Designing a minibinder for a Leuconostoc CPBP metalloprotease

The target is a CPBP family intramembrane metalloprotease from Leuconostoc, possibly just one domain of it.

Target sequence: MNWVLPAIFGQTEDIGLNQQIIENMFHQGGIVSLLFKFDMVITAPIIEEIFYRGILFEEAKSLGKVVQFVWPTLVFAAIHSPSTPNQWTVYLTGGVLLMVIRLITKKLQYTVMFHMGHNLMSVMGL

Starting binder: DEERERERLELKLLQAFMEYFAAAFKLFFEVVGDDPDSSREEFREVIKKRRRFRKILKELAENS

Predicted complex (target, then binder):
């Protein structure tokens, strides 16, 4: 799994923005806010689903179906740095749901669409 | 001046974003087409472009 550690560290370093900076980007307006929101709703879900439900999912196949389901789901939840049991529940539930969609549809475009919809609702404050 | 420098950074941000977005969507359509070897190599390149984009974004957010 040569991809797992560099991708995890890369996401952590990329997302290593504190809450104040994130709020500044979100509310700043202009091109900064527009591109930040576009990345959160459109581009990041594409990359995350390609990694967790594509690359990591397929690389975990040789370790058995349980590992193939559980490992990408746990890593997905953990990378979002949940600090409360409620946050763990949200990210784990989301990861499980995305993995179920992957298994039922067998197509990444559906997991991407669901993930985009979720993040759009979050940006809109729903 | 400061306004011109901010505008230069915003143009650099847009350029970095367009490279990142183009690479991400190219990869997405290739993954849909079942090209796993190309997918791994291109995934690393997309992550590099995302890091560049997010670095400029952070710089603009911190200086505004």
């Amino acid at each position: 799994m040569n991809w797992v550690l560099p991708a995890i560290f890369g996401q952590t370093e990329d997302i290593g923005l504190n809450q104040q900076i994130i709020e500044n980007m979100f509310h700043q307006g202009g091109i900064v806010s527009l591109l930040f929101k576009f990345d959160m709703v459109i581009t990041a879900p594409i990359i995350e689903e390609i990694f967790y439900r594509g690359i990591l999912f397929e690389e975990a196949k040789s370790l058995g179906k349980v590992v193939q389901f559980v490992w990408p789901t746990l890593v997905f939840a953990a990378i979002h740095s949940p600090s409360t049991p409620n946050q763990w529940t949200v990210y784990l539930t989301g990861g499980v749901l995305l993995m179920v969609i992957r298994l039922i549809t067998k197509k990444l475009q559906y997991t991407v669409m669901f993930h985009m919809g979720h993040n759009l609702m979050s940006v809109m404050g729903l | 001046d400061e306004e011109r420098e901010r505008e230069r950074l915003e143009l650099k941000l847009l350029q970095a974003f367009m490279e990142y977005f183009a690479a991400a969507f190219k990869l997405f359509f290739e993954v849909v087409g079942d090209d796993p070897d190309s997918s791994r190599e291109e995934f690393r390149e997309v992550i590099k472009k995302r890091r560049r984009f997010r670095k400029i974004l952070k710089e603009l957010a911190e200086n505004s």

Every structure and binding outcome here is a prediction from a modeled interface, not a measurement.

1. The first variant is Phe43→Ala/Leu57→Ala. In the starting binder, Phe43 nestles among the target's Trp3, Ile47, Ile50, Phe51 and Ile55, while Leu57 meets target Met25, Val32 and Phe36. Predicted affinity decreases sharply. Both alanines only graze their patches, so the likely cause is lost hydrophobic burial, though either site could account for most of it.

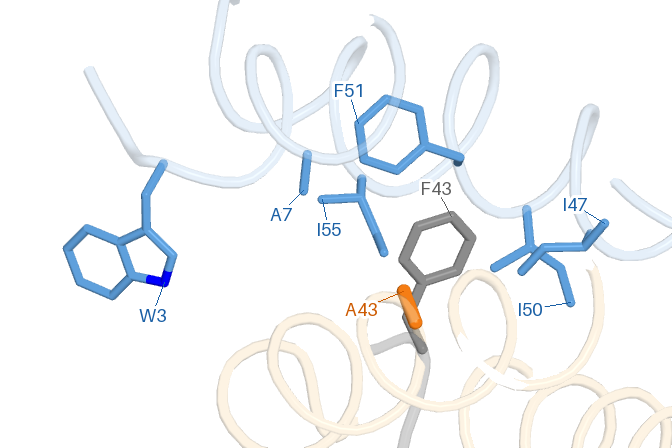
Phe43→Ala beside target Trp3, Ile47, Ile50, Phe51 and Ile55, with the old side chain in gray, the new one in orange and target residues in blue. In every panel, a dashed line is a polar contact in that particular model; some don't hold up in repeat predictions, and the text doesn't count them.

2. Val46→Tyr/Arg54→Ile replaces a valine touching target Ile47 and an arginine that lies against target Asp14 and forms a salt bridge with Asp39. The calculation strongly disfavors the pair. No reliable bound arrangement emerges, so there are no new contacts to interpret. Crowding by the much larger tyrosine is one possibility.

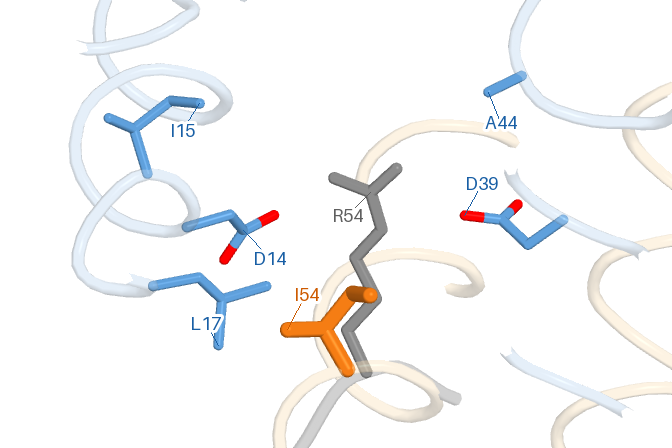
Arg54→Ile with target Asp14, Ile15, Leu17 and Asp39.

3. In Leu27→Ser/Val32→Phe, the original leucine rests on target Ile50 and the valine just brushes target Gln109. This variant is expected to be a weaker binder. Phe32 reaches target Leu108, but Ser27 all but loses Ile50. A small polar side chain probably covers that isoleucine poorly, and the new aromatic contact may not compensate.

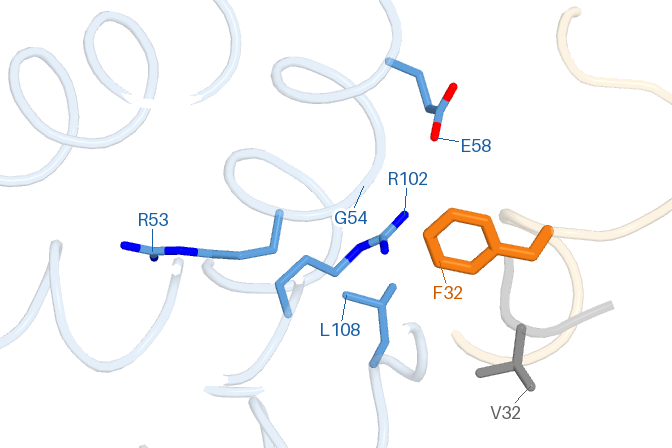
Val32→Phe near target Arg102 and Leu108, with the old binder overlaid on the new pose.

4. Next comes Arg50→Gln/Phe53→Asn. Arg50 skims target Gln11, Asp14 and Ile47, and Phe53 lies across target Leu35 and Asp39. The mutations are predicted to impair binding. Gln50 stays marginal, Asn53 finds no lasting partner, and the binder shifts, losing the salt bridge from its Arg54 to target Asp39. Removing the ring may take away a support that holds the second helix in position.

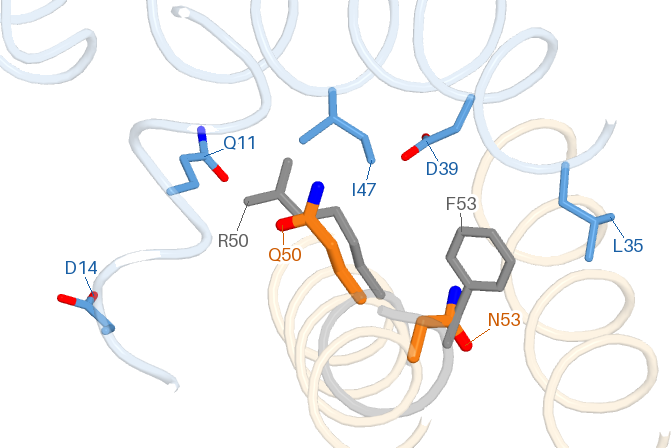
Arg50→Gln/Phe53→Asn with target Gln11, Asp14, Leu35, Asp39 and Ile47.

5. Glu10→Ala/Phe53→Leu shortens a glutamate that leans on target Ile31 and puts an aliphatic side chain in place of the ring over target Leu35 and Asp39. The predicted result is a much weaker binder. Neither new residue keeps a stable contact, and binder Leu13 loses target Val32 and Leu35. Hydrophobicity alone may be insufficient at position 53, although Ala10 could share the blame.

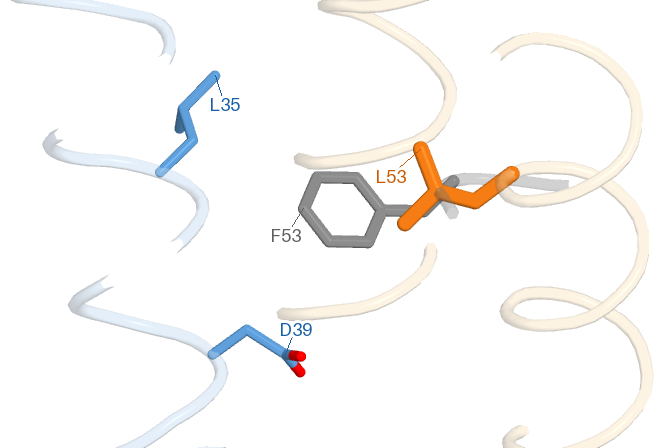
Phe53→Leu beside target Leu35 and Asp39.

6. Arg54→Lys/Ala61→Thr alters the arginine that contacts target Asp14 and Asp39, along with an alanine next to target Met25. Predicted affinity increases, and this variant becomes the current lead. Lys54 settles against target Ile15, while binder Arg50 takes over the salt bridge to Asp39. Thr61 keeps Met25, adds target Asn24 and hydrogen-bonds to Gln28. Its methyl and hydroxyl groups plausibly suit this partly polar patch, but the two mutations' contributions cannot be separated.

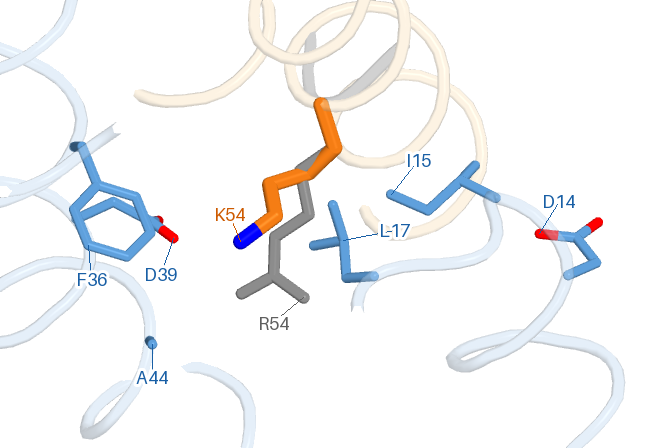
Arg54→Lys with target Asp14, Ile15, Leu17, Phe36 and Asp39.

7. On that background, Phe21→Met/Lys54→Trp changes the residues touching target Phe38 and Ile15, respectively. The pair is predicted to improve binding, and both mutations are carried into the current lead. Met21 retains Phe38 and adds target Thr43. Trp54 fits among target Pro6, Leu17, Ile22, Met25, Phe36 and Met40, and both touches and hydrogen-bonds to Asp39. An indole offers a broad nonpolar face plus an NH donor, a likely match for a greasy pocket with an acid at its edge. Met21 may contribute too.

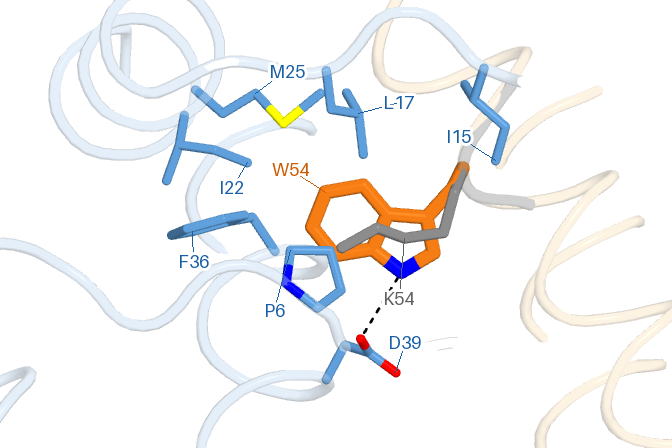
Lys54→Trp among target Pro6, Ile15, Leu17, Ile22, Met25, Phe36 and Asp39.

8. Phe25→Leu/Phe53→Tyr swaps out two rings, the first on target Ile46 and the second on target Leu35 and Asp39. Against the current lead, predicted affinity falls steeply. Leu25 hardly reaches Ile46. Tyr53 hydrogen-bonds to the Leu35 backbone but loses Asp39, and binder Arg51 loses its salt bridge to target Asp14. The added hydrogen bond seems unable to offset the lost contacts.

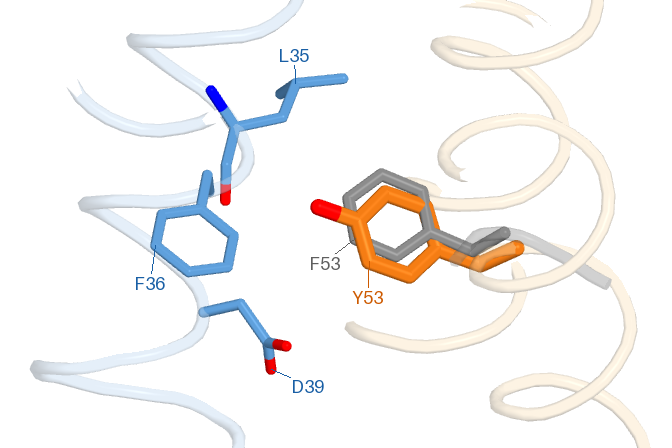
Phe53→Tyr with target Leu35, Phe36 and Asp39.

9. In Phe28→Leu/Pro36→Ala, the phenylalanine starts out against target Ile46, Gln109 and Val112, while the proline has no regular partner. Predicted binding is essentially unchanged, and the current lead stays. Leu28 keeps Ile46 and trades the other contacts for target Ile50, and Ala36 remains off the interface. Position 28 appears to tolerate a different sizable hydrophobic side chain.

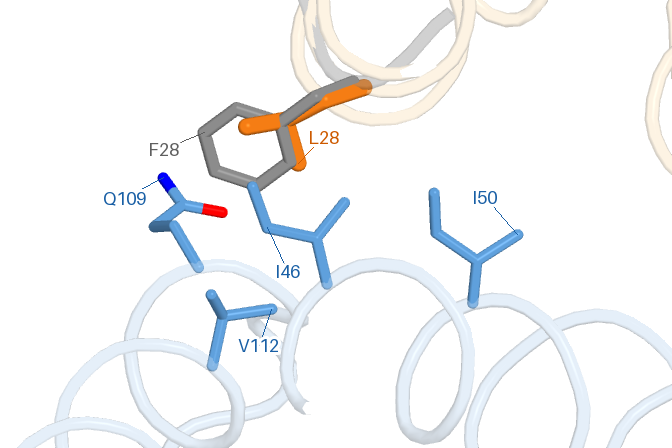
Phe28→Leu with target Ile46, Ile50, Gln109 and Val112.

10. Phe53→Tyr/Trp54→Leu changes the ring over target Leu35 and Asp39 together with the tryptophan in the neighboring pocket. The calculation disfavors this variant. Tyr53 keeps both contacts and hydrogen-bonds to the Leu35 backbone, but Leu54 merely grazes target Gln11. Leucine is probably too short to fill the pocket, and its side chain cannot donate a hydrogen bond to Asp39.

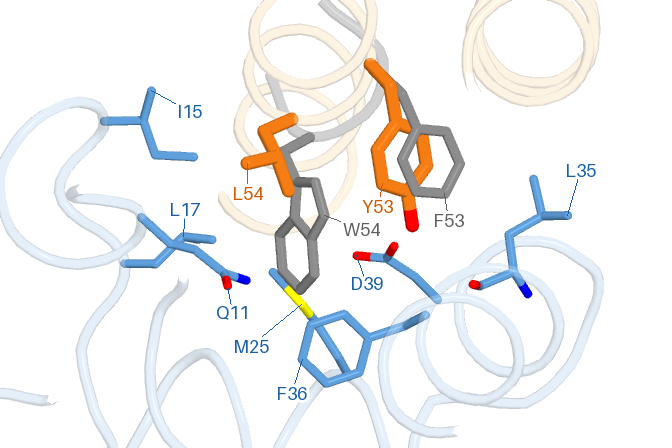
Phe53→Tyr/Trp54→Leu with target Gln11, Leu17, Met25, Leu35, Phe36 and Asp39.

11. Val31→Ala/Phe53→Tyr trims a valine on target Ile50 and again adds a hydroxyl to the ring over target Leu35 and Asp39. It is predicted to diminish binding greatly. Ala31 still reaches Ile50, Tyr53 holds only Leu35, and binder Tyr20 and Phe43 lose target Ile47 and Ile50, respectively. Tyr53 recurs in variants with lower predicted affinity, suggesting that its hydroxyl disturbs the fit, though it always has a companion mutation.

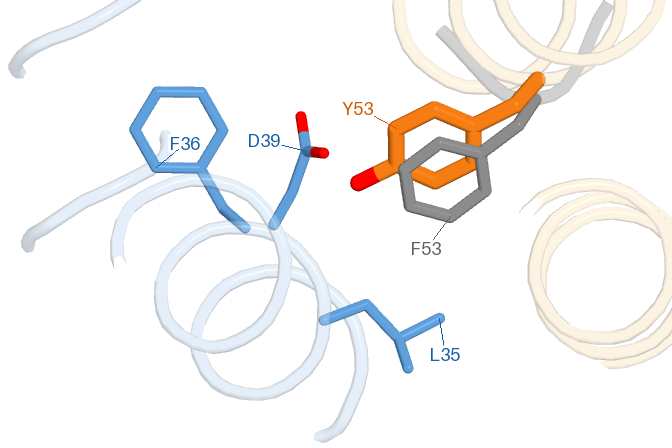
Phe53→Tyr next to target Leu35, Phe36 and Asp39.

12. Leu14→Phe/Asp37→Arg involves binder residues with no persistent target contact. The calculation rates it about level with the current lead, which is retained. Neither replacement engages the target, which probably explains why added bulk and a reversed charge matter so little.

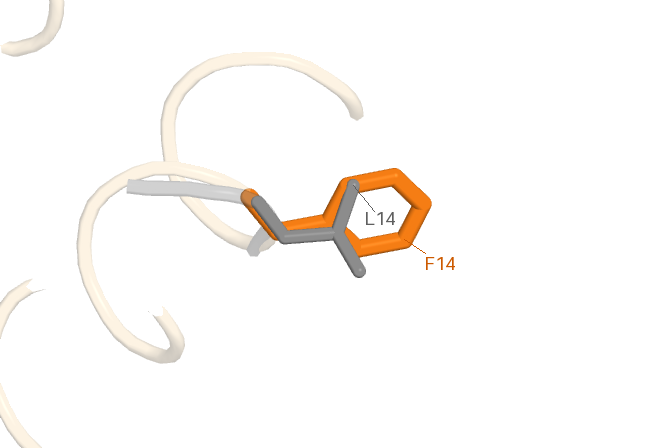
Leu14→Phe, with no target residue near enough to be drawn.

13. Trp54→Leu/Thr61→Asn replaces the pocket tryptophan and the threonine beside target Asn24 and Met25. Predicted affinity decreases. Asn61 preserves those contacts and hydrogen-bonds to target Gln28, whereas Leu54 reaches only target Ile15. As in variant 10, the vacated pocket is the likeliest explanation.

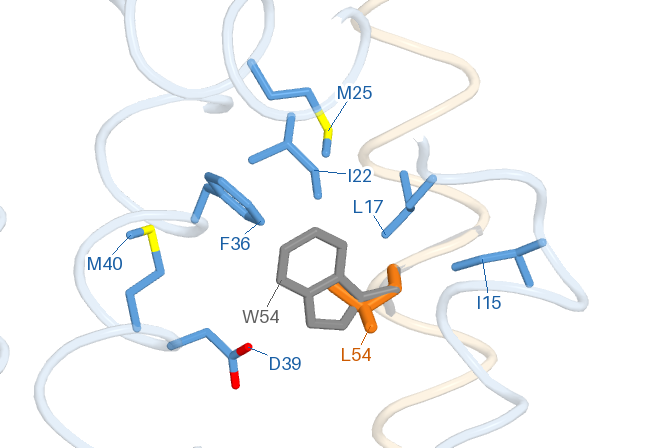
Trp54→Leu with target Ile15, Leu17, Ile22, Met25, Phe36, Asp39 and Met40.

14. The next pair is Arg6→Val/Tyr20→Ser. In the current lead, Arg6 hydrogen-bonds to target Gln28, while Tyr20 lies along target Asp39, Thr43 and Ile47 and hydrogen-bonds to the aspartate. A weaker binder is expected. Both replacements lose steady contact with the target. Serine has a hydroxyl too, but presumably needs tyrosine's ring to deliver it to Asp39 and to cover the nearby surface.

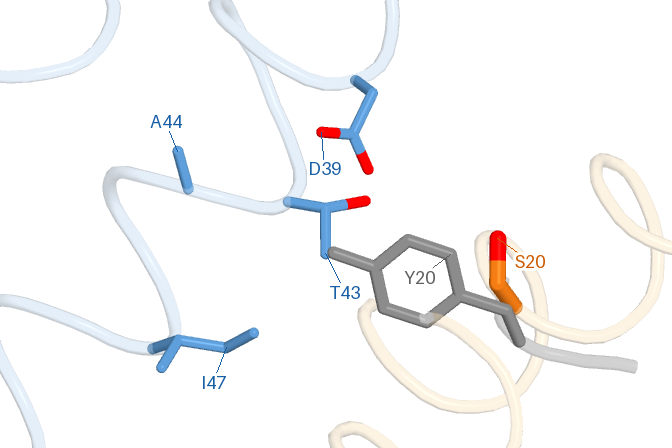
Tyr20→Ser with target Asp39, Thr43, Ala44 and Ile47.

15. Glu10→Trp/Lys58→Tyr puts aromatics at two charged positions. Glu10 touches target Ile31, and Lys58 runs along target Ile15, Gly16, Leu17 and Ile21, hydrogen-bonding to the Ile15 backbone. The variant is heavily disfavored by the calculation. Trp10 adds target Val32, but Tyr58 touches only Ile21 and Met25, giving up the backbone bond, and binder Trp54 loses target Ile22. A slender, flexible lysine may follow this target loop better than a rigid ring can.

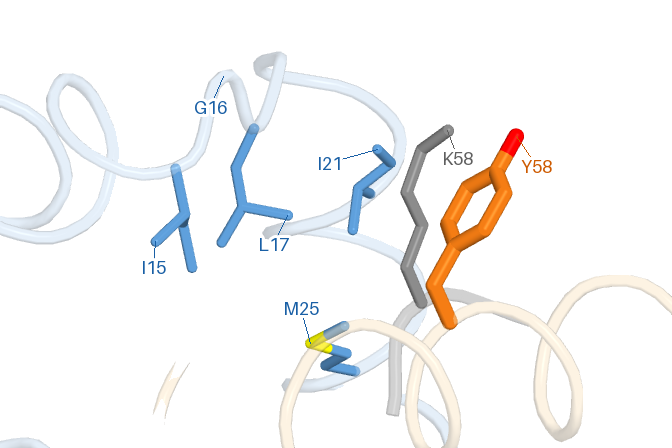
Lys58→Tyr with target Ile15, Gly16, Leu17, Ile21 and Met25.

16. In Arg51→Gln/Thr61→Ile, the arginine contacts target Gln11 and Ile15 and forms a salt bridge with Asp14, while the threonine sits by target Asn24 and Met25. The changes are predicted to impair binding. Gln51 only brushes target Ala7 and Gln11, Ile61 keeps just Met25, and binder Trp54 slips from target Leu17 and Ile22. Losing the charge pair and the polar group near Asn24 could both contribute.

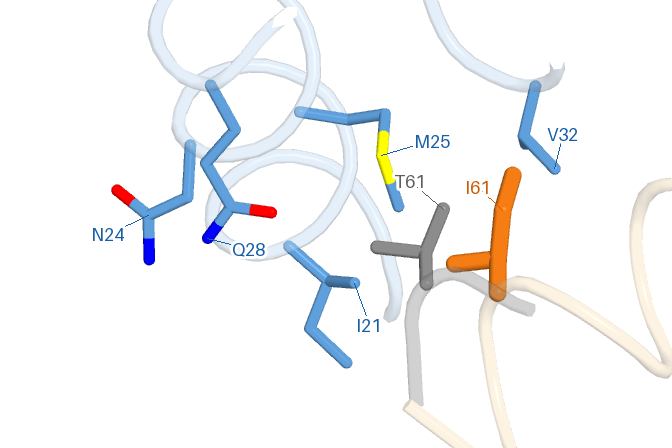
Thr61→Ile with target Ile21, Asn24, Met25, Gln28 and Val32.

17. Phe28→Asn/Phe53→Met removes the ring against target Ile46, Gln109 and Val112 and the ring against target Leu35 and Asp39. Binding is predicted to diminish. Asn28 retains only Ile46, and Met53 only Asp39. Since leucine was tolerated at position 28, the cost may come from asparagine's polarity there, the missing ring at 53, or both.

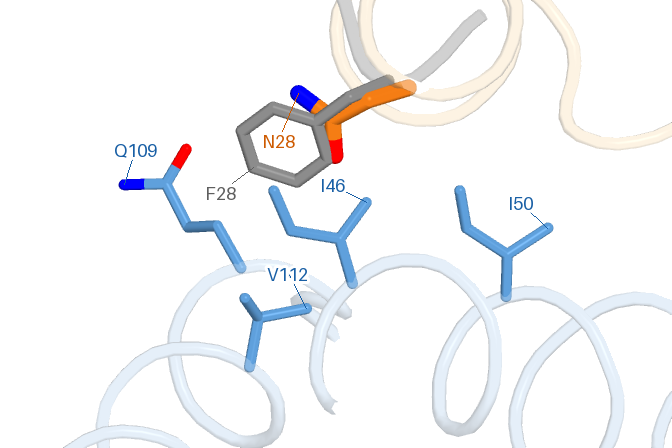
Phe28→Asn with target Ile46, Ile50, Gln109 and Val112.

18. Leu13→Phe/Phe17→Met changes neighbors on the first helix that both touch target Leu35, with Phe17 also meeting Phe38. Predicted affinity drops substantially. Phe13 adds target Val32, but Met17 loses Phe38, and binder Glu10 and Met21 lose target Ile31 and Thr43, respectively. Moving the aromatic bulk one turn along the helix may unsettle how that helix sits.

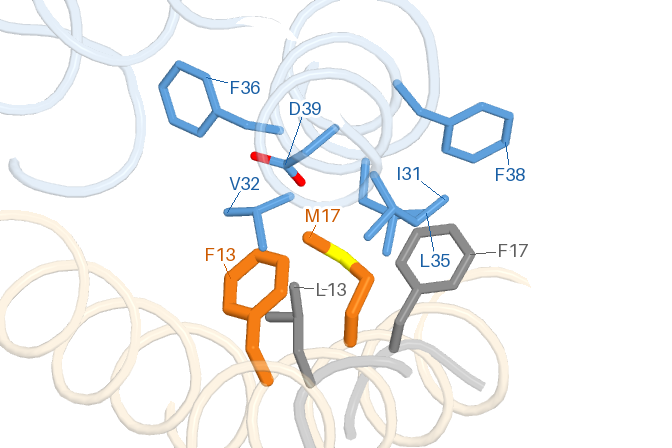
Leu13→Phe/Phe17→Met with target Ile31, Val32, Leu35 and Phe38.

19. Phe43→Ile/Arg50→Thr replaces a ring surrounded by target Phe9, Ile47, Ile50, Phe51 and Ile55, plus the arginine paired with target Asp39. This variant is expected to be a far weaker binder. Its placement on the target is too uncertain to read contacts from. Removing a hydrophobic anchor and a salt bridge together is a plausible cause, consistent with the large predicted loss when position 43 was alanine.

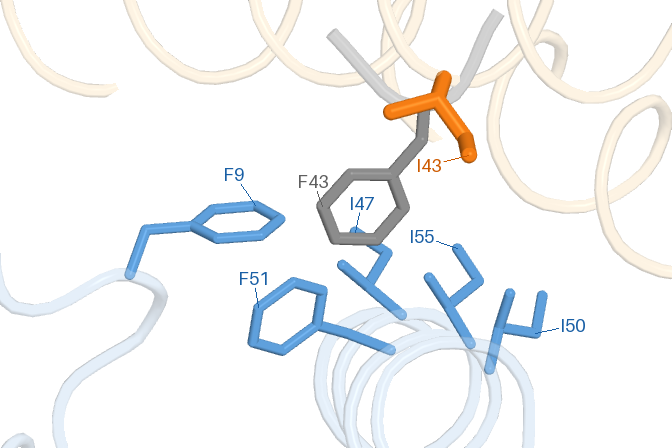
Phe43→Ile with target Phe9, Ile47, Ile50, Phe51 and Ile55.

The best design overall is variant 7, which differs from the start by Phe21→Met/Arg54→Trp/Ala61→Thr. It is predicted to bind more strongly than the starting binder, and its interface is modeled with confidence.

Final binder: DEERERERLELKLLQAFMEYMAAAFKLFFEVVGDDPDSSREEFREVIKKRRRFWKILKELTENS

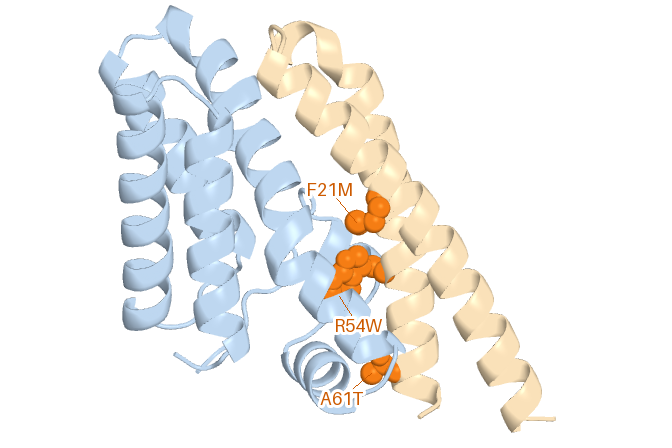
The final complex, with the target in pale blue, the binder in pale orange and side chains that differ from the start as orange spheres.

Because the mutations came in pairs, the preferences at single positions are inferences. The predictions favor a broad hydrophobic face built around large side chains: Trp54 in the target pocket lined by Leu17, Ile22, Met25, Phe36 and Met40, Phe43 against target Ile47, Ile50, Phe51 and Ile55, and Phe53 over target Leu35. Binder Phe17, Met21, Phe25, Leu27, Val31 and Leu57 extend that face, and position 28 accepts phenylalanine or leucine.

The favored polar groups have specific partners. Binder Tyr20, Arg50 and Trp54 converge on target Asp39, Arg51 pairs with target Asp14, Lys58 reaches the backbone of target Ile15, and the small, partly polar Thr61 sits beside target Asn24 and Met25.

The predictions argue against shrinking the hydrophobic anchors, making them polar, or replacing Phe53, even with tyrosine. They also discourage removing those polar partners or adding rings at positions 10, 13, 46 and 58 in the combinations tried. An extra contact counts for little in these models when it comes at the expense of the surrounding fit.